Researcher: The target is a DUF1871 family protein from an Ignavibacteria bacterium: MSKYLFNKINEILARWNPLDVPHFIASDEYKSYVNDIVSQGKDFDKIRSELKRILVDQMGLTFSDDIPEHSLDLDNVAKEIFNVL

The starting antibody Fv is: VH: EVQLLESGGGLVQPGGSLRLSCAASGFTFSSHAMSWVRQAPGKGLEWVSAINTIGDSTYYADSVKGRFTISRDNSKNTLYLQMNSLRAEDTAVYYCAKYHQNRLYWGQGTLVTVSS VL: DIQMTQSPSSLSASVGDRVTITCRASQSISTALNWYQQKPGKAPKLLIYAASSLESGVPSRFSGSGSGTDFTLTISSLQPEDFATYYCQQSYSNGPITFGQGTKVEIK

The predicted pose of the binder on its target:
């Protein structure tokens, strides 16, 4: 994976910042997930599913597709990632 | 009711070591970044160190780099500060602090005195 | 790093007075500025976040204002329990947090 692609995906994750950590920490908080997300390939549904898995299973956050705000937030992030792959 | 309880402070000679602990309760510890902030007697607040939620990124003030190590054990809801090569100027009350975004919520502190 | 300078270093005032404390950042920090109160022998307590937002449970006589480099904490009518030291703190991106040197408020 190129340094450029890694940085672009990490910037999207840090801006999203679902754990709501301070700015000076956010750019390092999500680096470990970049490879897992990129490995899904340029496939919106696979990217979205991986983001959901990371939110719920690894970060321990509450998520429901039945809550429009949750679903829209996840869609927007998945779309941003899709567009840079 | 967020609770942060520091322990492990005491009197130590220059060049010695101490390990501080901070027991956390009342919130999801693994979802919050943490810091140590210290206050020398009669002085202001000085940021010492920070650690991200999973513990794989750590940050230090220049005055403690290479001597202090921050760590956390999310399975025990505990934050640590390993302090080596202690100096007189490290004498302070050490506060454990939880981030909520960029805001700090503080424990009661533990006193570290470095004196011959 | 971003340096925070508070003024004054100390002040004495009477109950009922309006008290103003200023904090100046060495570069723009937008509104990323918090205020803390510390009473003797106690841990700091958050009063104001994001320059002007009042923390839950903090009396309405406390208020904050400013953006960029110049910030103000105001106590509209000083009470005996407001005897404390006040600290500003920045957490603007790209750097570790820093604190002002503190302002000690004494009640006459």
């Amino acid at each position: 994976m190129s340094k450029y692609l890694f940085n672009k995906i990490n910037e999207i994750l840090a801006r999203w910042n679902p754990l709501d950590v301070p700015h000076f920490i956010a750019s390092d908080e999500y680096k470990s997930y970049v490879n897992d997300i990129v490995s899904q390939g340029k496939d919106f549904d696979k990217i979205r599913s991986e983001l959901k898995r990371i939110l719920v299973d690894q970060m321990g956050l509450t998520f429901s597709d039945d809550i429009p705000e949750h679903s829209l937030d996840l869609d927007n992030v998945a779309k941003e990632i899709f567009n840079v792959l | 009711e967020v609770q942060l309880l520091e322990s492990g402070g005491g009197l130590v000679q220059p060049g010695g070591s101490l390990r501080l602990s901070c027991a956390a309760s009342g919130f999801t510890f693994s979802s919050h970044a943490m810091s140590w902030v210290r206050q020398a007697p009669g002085k202001g607040l000085e940021w010492v160190s920070a650690i991200n939620t999973i513990g794989d990124s750590t940050y230090y003030a220049d005055s403690v780099k290479g001597r202090f190590t921050i760590s956390r054990d999310n399975s025990k809801n505990t934050l640590y500060l390993q302090m080596n090569s202690l100096r007189a100027e490290d004498t302070a009350v050490y506060y454990c602090a939880k981030y909520h975004q960029n805001r700090l919520y503080w424990g009661q502190g533990t006193l570290v005195t470095v004196s011959s | 790093d971003i340096q925070m300078t508070q003024s004054p270093s100390s002040l004495s005032a009477s109950v009922g007075d309006r008290v103003t404390i200023t904090c100046r950042a060495s570069q723009s920090i937008s509104t990323a500025l918090n205020w803390y109160q510390q009473k003797p022998g106690k841990a700091p307590k958050l009063l104001i976040y994001a320059a002007s937002s009042l923390e839950s449970g903090v009396p309405s006589r406390f208020s904050g204002s400013g953006s960029g480099t110049d910030f103000t904490l105001t106590i509209s009518s000083l009470q005996p329990e407001d005897f404390a030291t006040y600290y500003c703190q920045q957490s603007y991106s790209n750097g570790p947090i820093t604190f002002g040197q503190g302002t000690k408020v004494e009640i006459k």

Where does it sit?

Modeller: On a site formed by target residues Leu19 to Ile25, Asp28, Glu29, Ser32, Tyr33 and Met59 to Leu61. All structures and outcomes here are computed predictions, and real binding may differ. HC and LC mark the antibody's heavy and light chains, each numbered sequentially; unmarked residues are the target's.

Researcher: The first trial changes HC isoleucine 54 to leucine and LC serine 93 to glycine. The old residues graze Ser32 and His23, respectively. What happens?

Modeller: The modelled interface improves, making this the running best. HC Leu54 brushes Glu29, Ser32 and Tyr33, while LC Gly93 forms a backbone-to-backbone hydrogen bond with Phe24. Either mutation could be responsible.

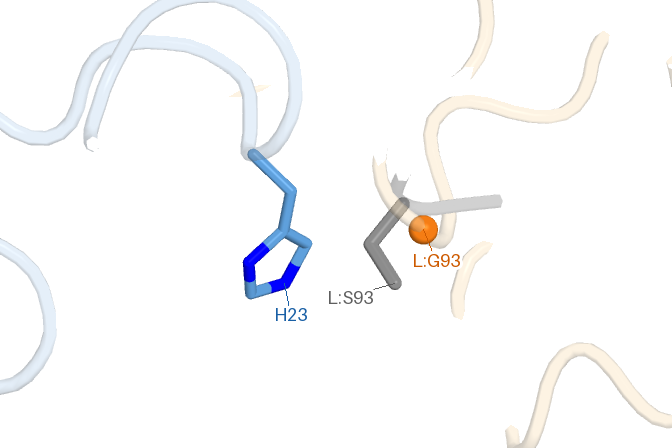
LC serine 93 to glycine beside His23, with old side chains gray, new ones orange and target residues blue. These views use one predicted model apiece and draw its polar contacts as dashes; only those that persist from model to model count as bonds in the text.

Researcher: What about HC tyrosine 59 to arginine? The tyrosine lies against Phe24 and Ile25 and hydrogen-bonds to Asp28.

Modeller: That is predicted to be very harmful. Arginine still packs against Phe24, hydrogen-bonds to its backbone and to Ser27, and forms a salt bridge with Asp28, but loses Ile25. Polar contacts apparently cannot replace the ring on this hydrophobic patch.

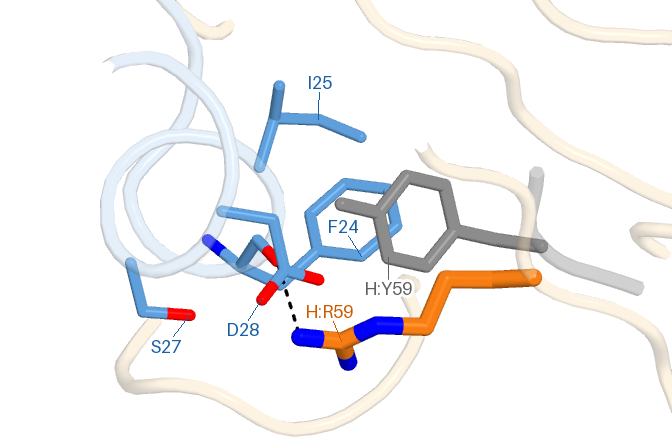
HC tyrosine 59 to arginine, with Phe24, Ile25, Ser27 and Asp28.

Researcher: Suppose HC tyrosine 59 goes to leucine, with HC serine 31 to alanine and LC asparagine 94 to aspartate? The serine hydrogen-bonds to Met59's backbone, and the asparagine skims His23 and Phe24.

Modeller: The design is far less likely to bind, by the model. No reliable pose emerges, so contacts cannot explain it, though losing the aromatic ring may contribute.

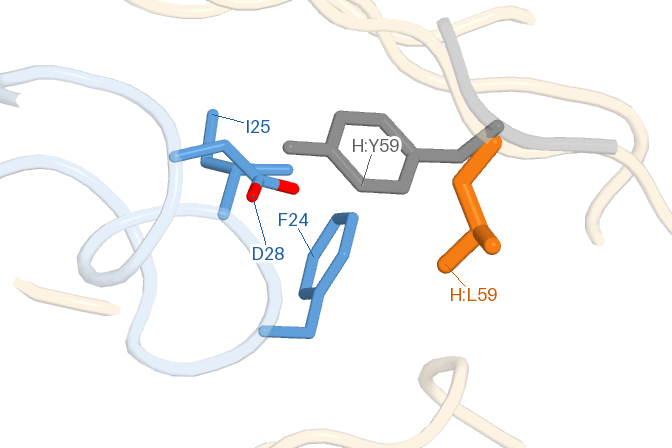
HC tyrosine 59 to leucine, with Phe24, Ile25 and Asp28.

Researcher: And HC tyrosine 59 to phenylalanine, HC asparagine 102 to lysine and LC serine 91 to glycine? The asparagine lightly meets Asp20 through His23, the serine just His23.

Modeller: The modelled interface deteriorates. Lysine gains a salt bridge and backbone hydrogen bond with Asp20 and packs against Val21 and Pro22, while glycine grazes Pro22 and His23. Phenylalanine keeps the packing but cannot hydrogen-bond to Asp28. The missing hydroxyl may matter, though it is not tested alone.

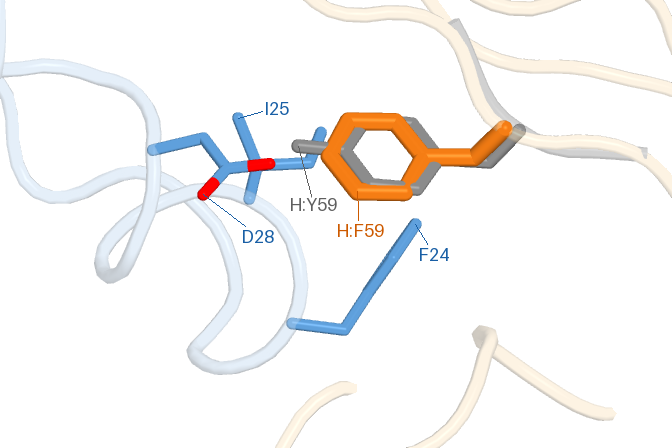
HC tyrosine 59 to phenylalanine, with Phe24, Ile25 and Asp28.

Researcher: What if LC glycine 93, with its backbone bond to Phe24, returns to serine?

Modeller: That is predicted to be harmless but no gain, so glycine stays. Serine loses the bond and only brushes His23 and Phe24. This suggests the bond matters little, and that the earlier improvement owes more to HC Leu54.

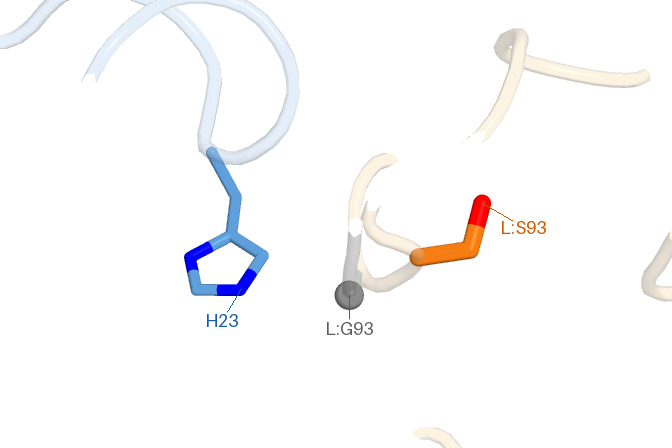
LC glycine 93 to serine, beside His23.

Researcher: Now that same reversal comes with HC glutamine 101 to tyrosine and LC asparagine 94 to leucine. The glutamine rests on Asp20, their backbones hydrogen-bonded; the asparagine skims His23 and Phe24.

Modeller: Together they are expected to hurt badly. Yet tyrosine keeps those Asp20 contacts and adds a hydrogen bond, leucine packs against His23, and serine behaves as before. The contacts do not explain the loss; perhaps one of the larger side chains fits poorly.

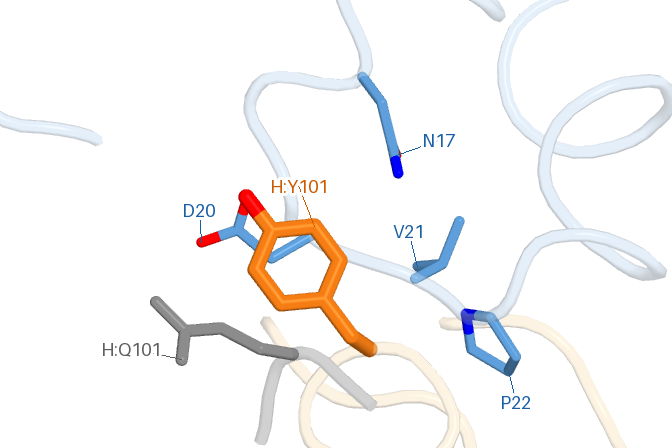
HC glutamine 101 to tyrosine, with Asn17, Asp20, Val21 and Pro22.

Researcher: How does HC serine 31 to glutamine fare, given serine's bond to the Met59 backbone?

Modeller: It is predicted to be helpful and joins the running best. Glutamine hydrogen-bonds to the backbones of Met59 and Gly60 and lies against Leu19, although HC Trp47 loses its packing against Phe24. The longer side chain probably carries its amide farther along this target loop.

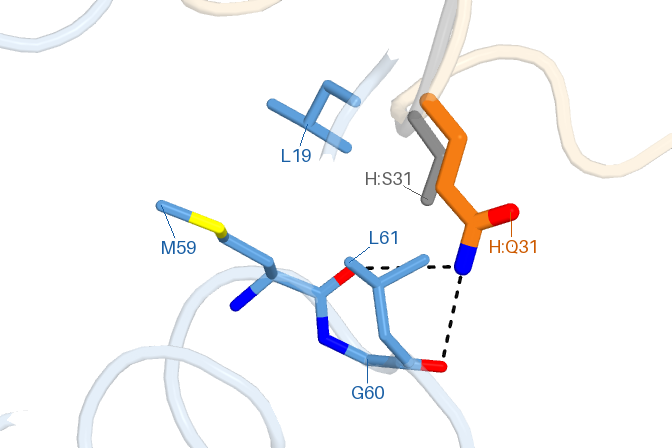
HC serine 31 to glutamine, with Leu19, Met59, Gly60 and Leu61.

Researcher: Take HC threonine 53 to valine with HC tyrosine 99 to glycine. The threonine packs against Glu29 and hydrogen-bonds to it through backbone and side chain; the tyrosine covers Pro22 and Phe24.

Modeller: By the model, binding becomes much less likely, and the antibody has no dependable placement. Valine lacks threonine's hydroxyl and glycine removes a whole ring, so either loss could be the cause.

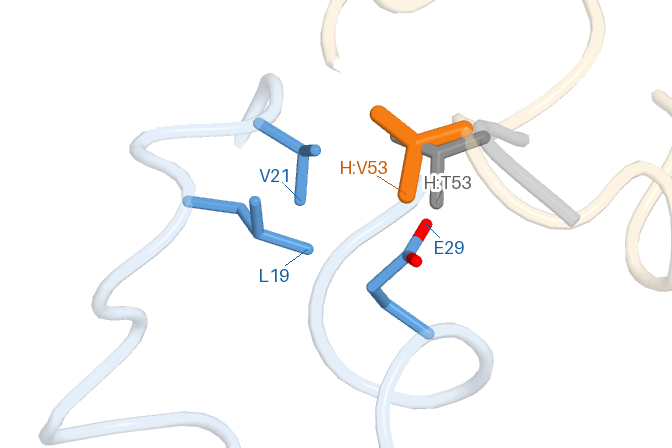
HC threonine 53 to valine, overlaid on the earlier design's pose, with Leu19, Val21 and Glu29.

Researcher: What of HC isoleucine 51 to methionine, HC asparagine 52 to glycine and HC leucine 54 to alanine? Their contacts are faint: isoleucine with Ile25, asparagine with Ile25, Asp28 and Glu29, and leucine with Glu29, Ser32 and Tyr33.

Modeller: The modelled interface deteriorates sharply. Methionine still grazes Ile25, but glycine no longer reaches Asp28, and alanine reaches only Glu29. Such small losses hardly explain it; possibly the loop carrying HC Thr53 becomes less well supported.

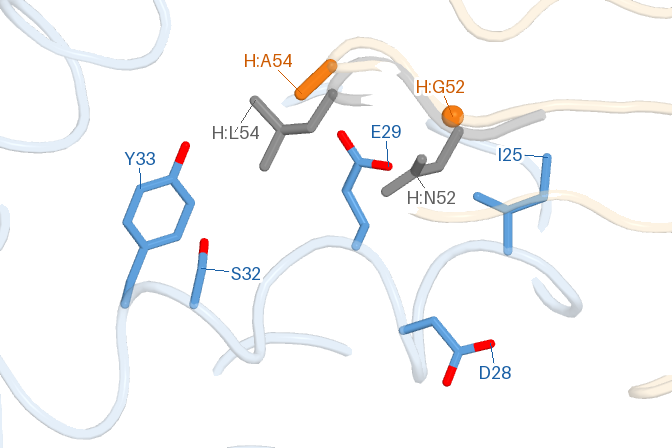
HC asparagine 52 to glycine and HC leucine 54 to alanine, with Ile25, Asp28, Glu29, Ser32 and Tyr33.

Researcher: And HC alanine 33 to leucine with HC threonine 53 to isoleucine? The alanine just reaches Val21, Pro22 and Ile25, while the threonine holds Glu29.

Modeller: The pair is expected to hurt greatly, and no trustworthy pose results. Leucine may crowd the target, and isoleucine has no hydroxyl for Glu29, but the effects cannot be separated.

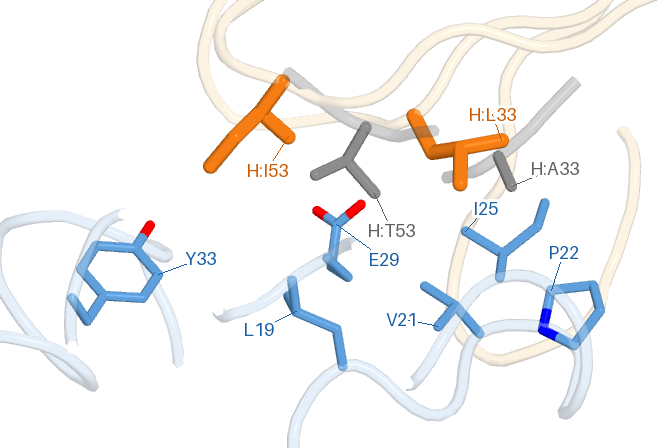
HC threonine 53 to isoleucine and HC alanine 33 to leucine, with Val21, Pro22, Ile25 and Glu29 among the neighbours.

Researcher: Next come HC histidine 100 to arginine, HC glutamine 101 to glycine and LC asparagine 94 to aspartate. In the running best, the histidine has no stable contact, the glutamine rests on Asp20, and the asparagine hydrogen-bonds to His23.

Modeller: This design is more likely to bind, by the model, and all three mutations carry forward. Glycine's backbone hydrogen-bonds to Asp20's backbone and side chain, arginine grazes Asp20, and the new aspartate only brushes His23 and Phe24. HC Ala33 now packs against Val21 and Pro22, and HC Asn102 against Pro22. Glycine may let the loop settle closer while arginine complements Asp20's charge, though neither is isolated.

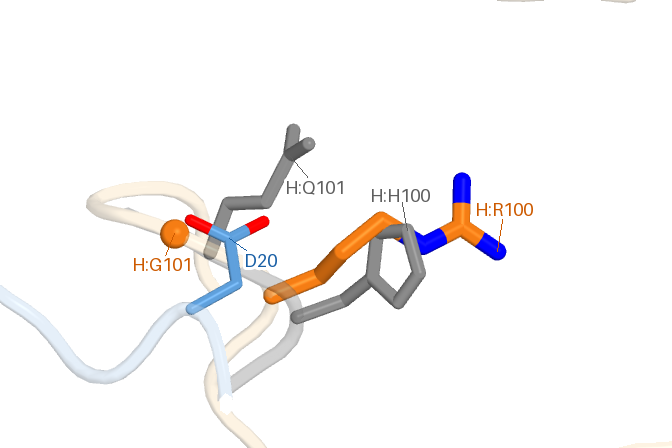
HC glutamine 101 to glycine and HC histidine 100 to arginine, beside Asp20.

Researcher: How about HC leucine 54 to asparagine and LC isoleucine 97 to proline? The leucine skims Glu29, Ser32 and Tyr33; the isoleucine presses on Phe24.

Modeller: The modelled interface is about as good as before, so the running best stands. Asparagine makes no lasting contact, but proline preserves the Phe24 packing and HC Asn52 gains a hydrogen bond to Glu29, which may compensate.

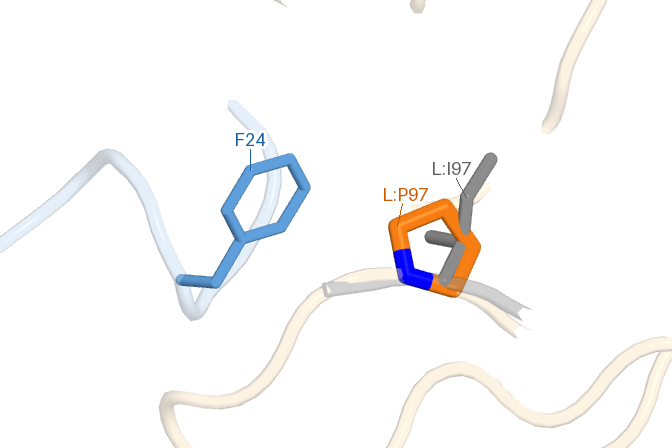
LC isoleucine 97 to proline, beside Phe24.

Researcher: What does HC threonine 53 to tyrosine do alone, where threonine hydrogen-bonds to Glu29?

Modeller: It is predicted to be severely harmful. Tyrosine packs against Leu19 and Glu29 without those bonds. HC Asn52 picks up a bond to Glu29, but HC Gln31 loses its Leu19 packing and Met59 bond, and HC Ala33 its Pro22 packing. The ring seems too bulky, and all the replacements tried here fit a need for a small side chain with a hydroxyl.

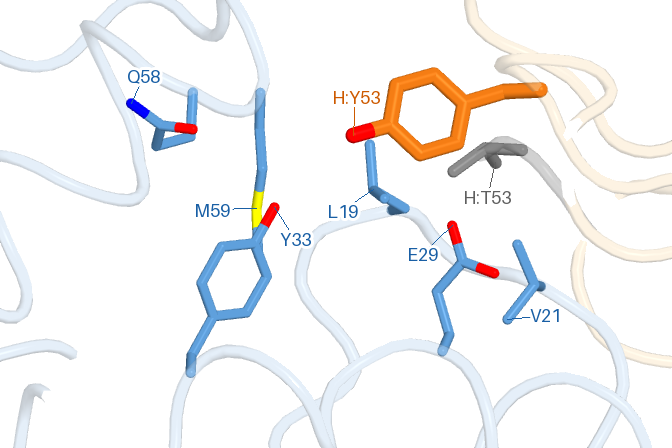
HC threonine 53 to tyrosine, with Leu19, Glu29 and Met59 among the neighbours.

Researcher: Consider HC tyrosine 99 to phenylalanine and LC glycine 95 to serine. The tyrosine covers Pro22 and Phe24, and the glycine grazes Phe24.

Modeller: They are expected neither to help nor to hurt, and are not kept. Both new residues retain those contacts, and HC Ser57 gains packing against Asp28. The ring at HC 99 probably matters more than its hydroxyl.

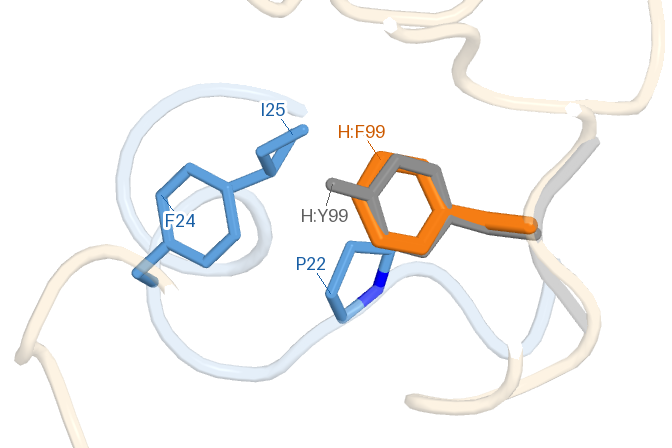
HC tyrosine 99 to phenylalanine, with Pro22, Phe24 and Ile25.

Researcher: And HC arginine 100 to glutamate, where arginine only just reaches Asp20?

Modeller: The modelled interface deteriorates. Glutamate finds no steady partner. HC Gln31 loses its Leu19 packing and its bonds to Met59 and Gly60, although the heavy chain gains packing against Met59, Ile25 and Asp28. Repulsion from Asp20 may shift the antibody.

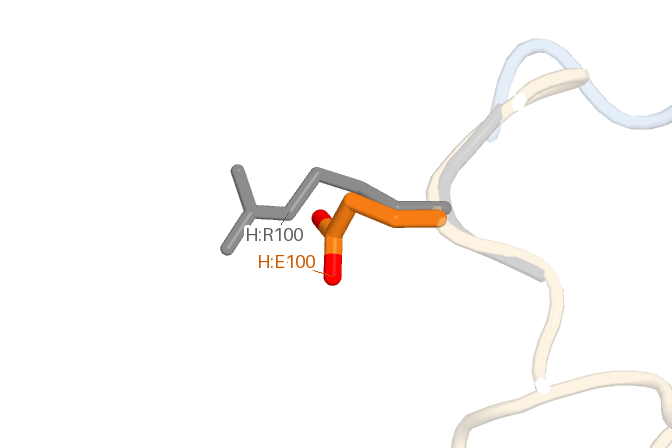
HC arginine 100 to glutamate, with the old binder overlaid on the new pose and no target residue near enough to draw.

Researcher: Which design is best overall?

Modeller: The one carrying HC Gln31, HC Leu54, HC Arg100, HC Gly101, LC Gly93 and LC Asp94. By the model, it is far more likely to bind than the start, and its interface is confidently predicted: VH: EVQLLESGGGLVQPGGSLRLSCAASGFTFSQHAMSWVRQAPGKGLEWVSAINTLGDSTYYADSVKGRFTISRDNSKNTLYLQMNSLRAEDTAVYYCAKYRGNRLYWGQGTLVTVSS VL: DIQMTQSPSSLSASVGDRVTITCRASQSISTALNWYQQKPGKAPKLLIYAASSLESGVPSRFSGSGSGTDFTLTISSLQPEDFATYYCQQSYGDGPITFGQGTKVEIK

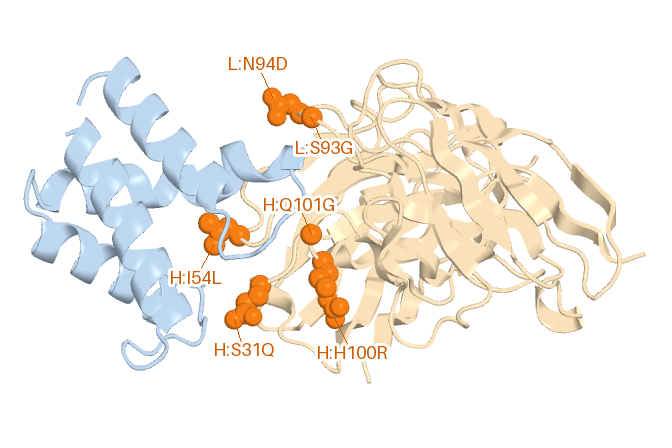
The final complex, with the target pale blue, the binder pale orange and side chains that differ from the start as orange spheres.

Researcher: So what does this target want from a binder?

Modeller: The predictions favor hydrophobic cover over Pro22, Phe24 and Ile25, with hydrogen bonds to the surrounding acids. That means tyrosine at HC 59, which also bonds to Asp28, and an aromatic ring at HC 99, with HC Trp47, HC Ala50 and LC Ile97 around Phe24. They favor threonine at HC 53 for Glu29, and glutamine at HC 31 for the Met59 and Gly60 backbones. Near Asp20, arginine at HC 100 is preferred to glutamate. Glycine at HC 101 and a small residue at HC 33 also look suitable, though that evidence comes from combined mutations. The predictions argue against bulky or nonpolar residues at HC 53, negative charge at HC 100, and trading the HC 59 ring for a salt bridge.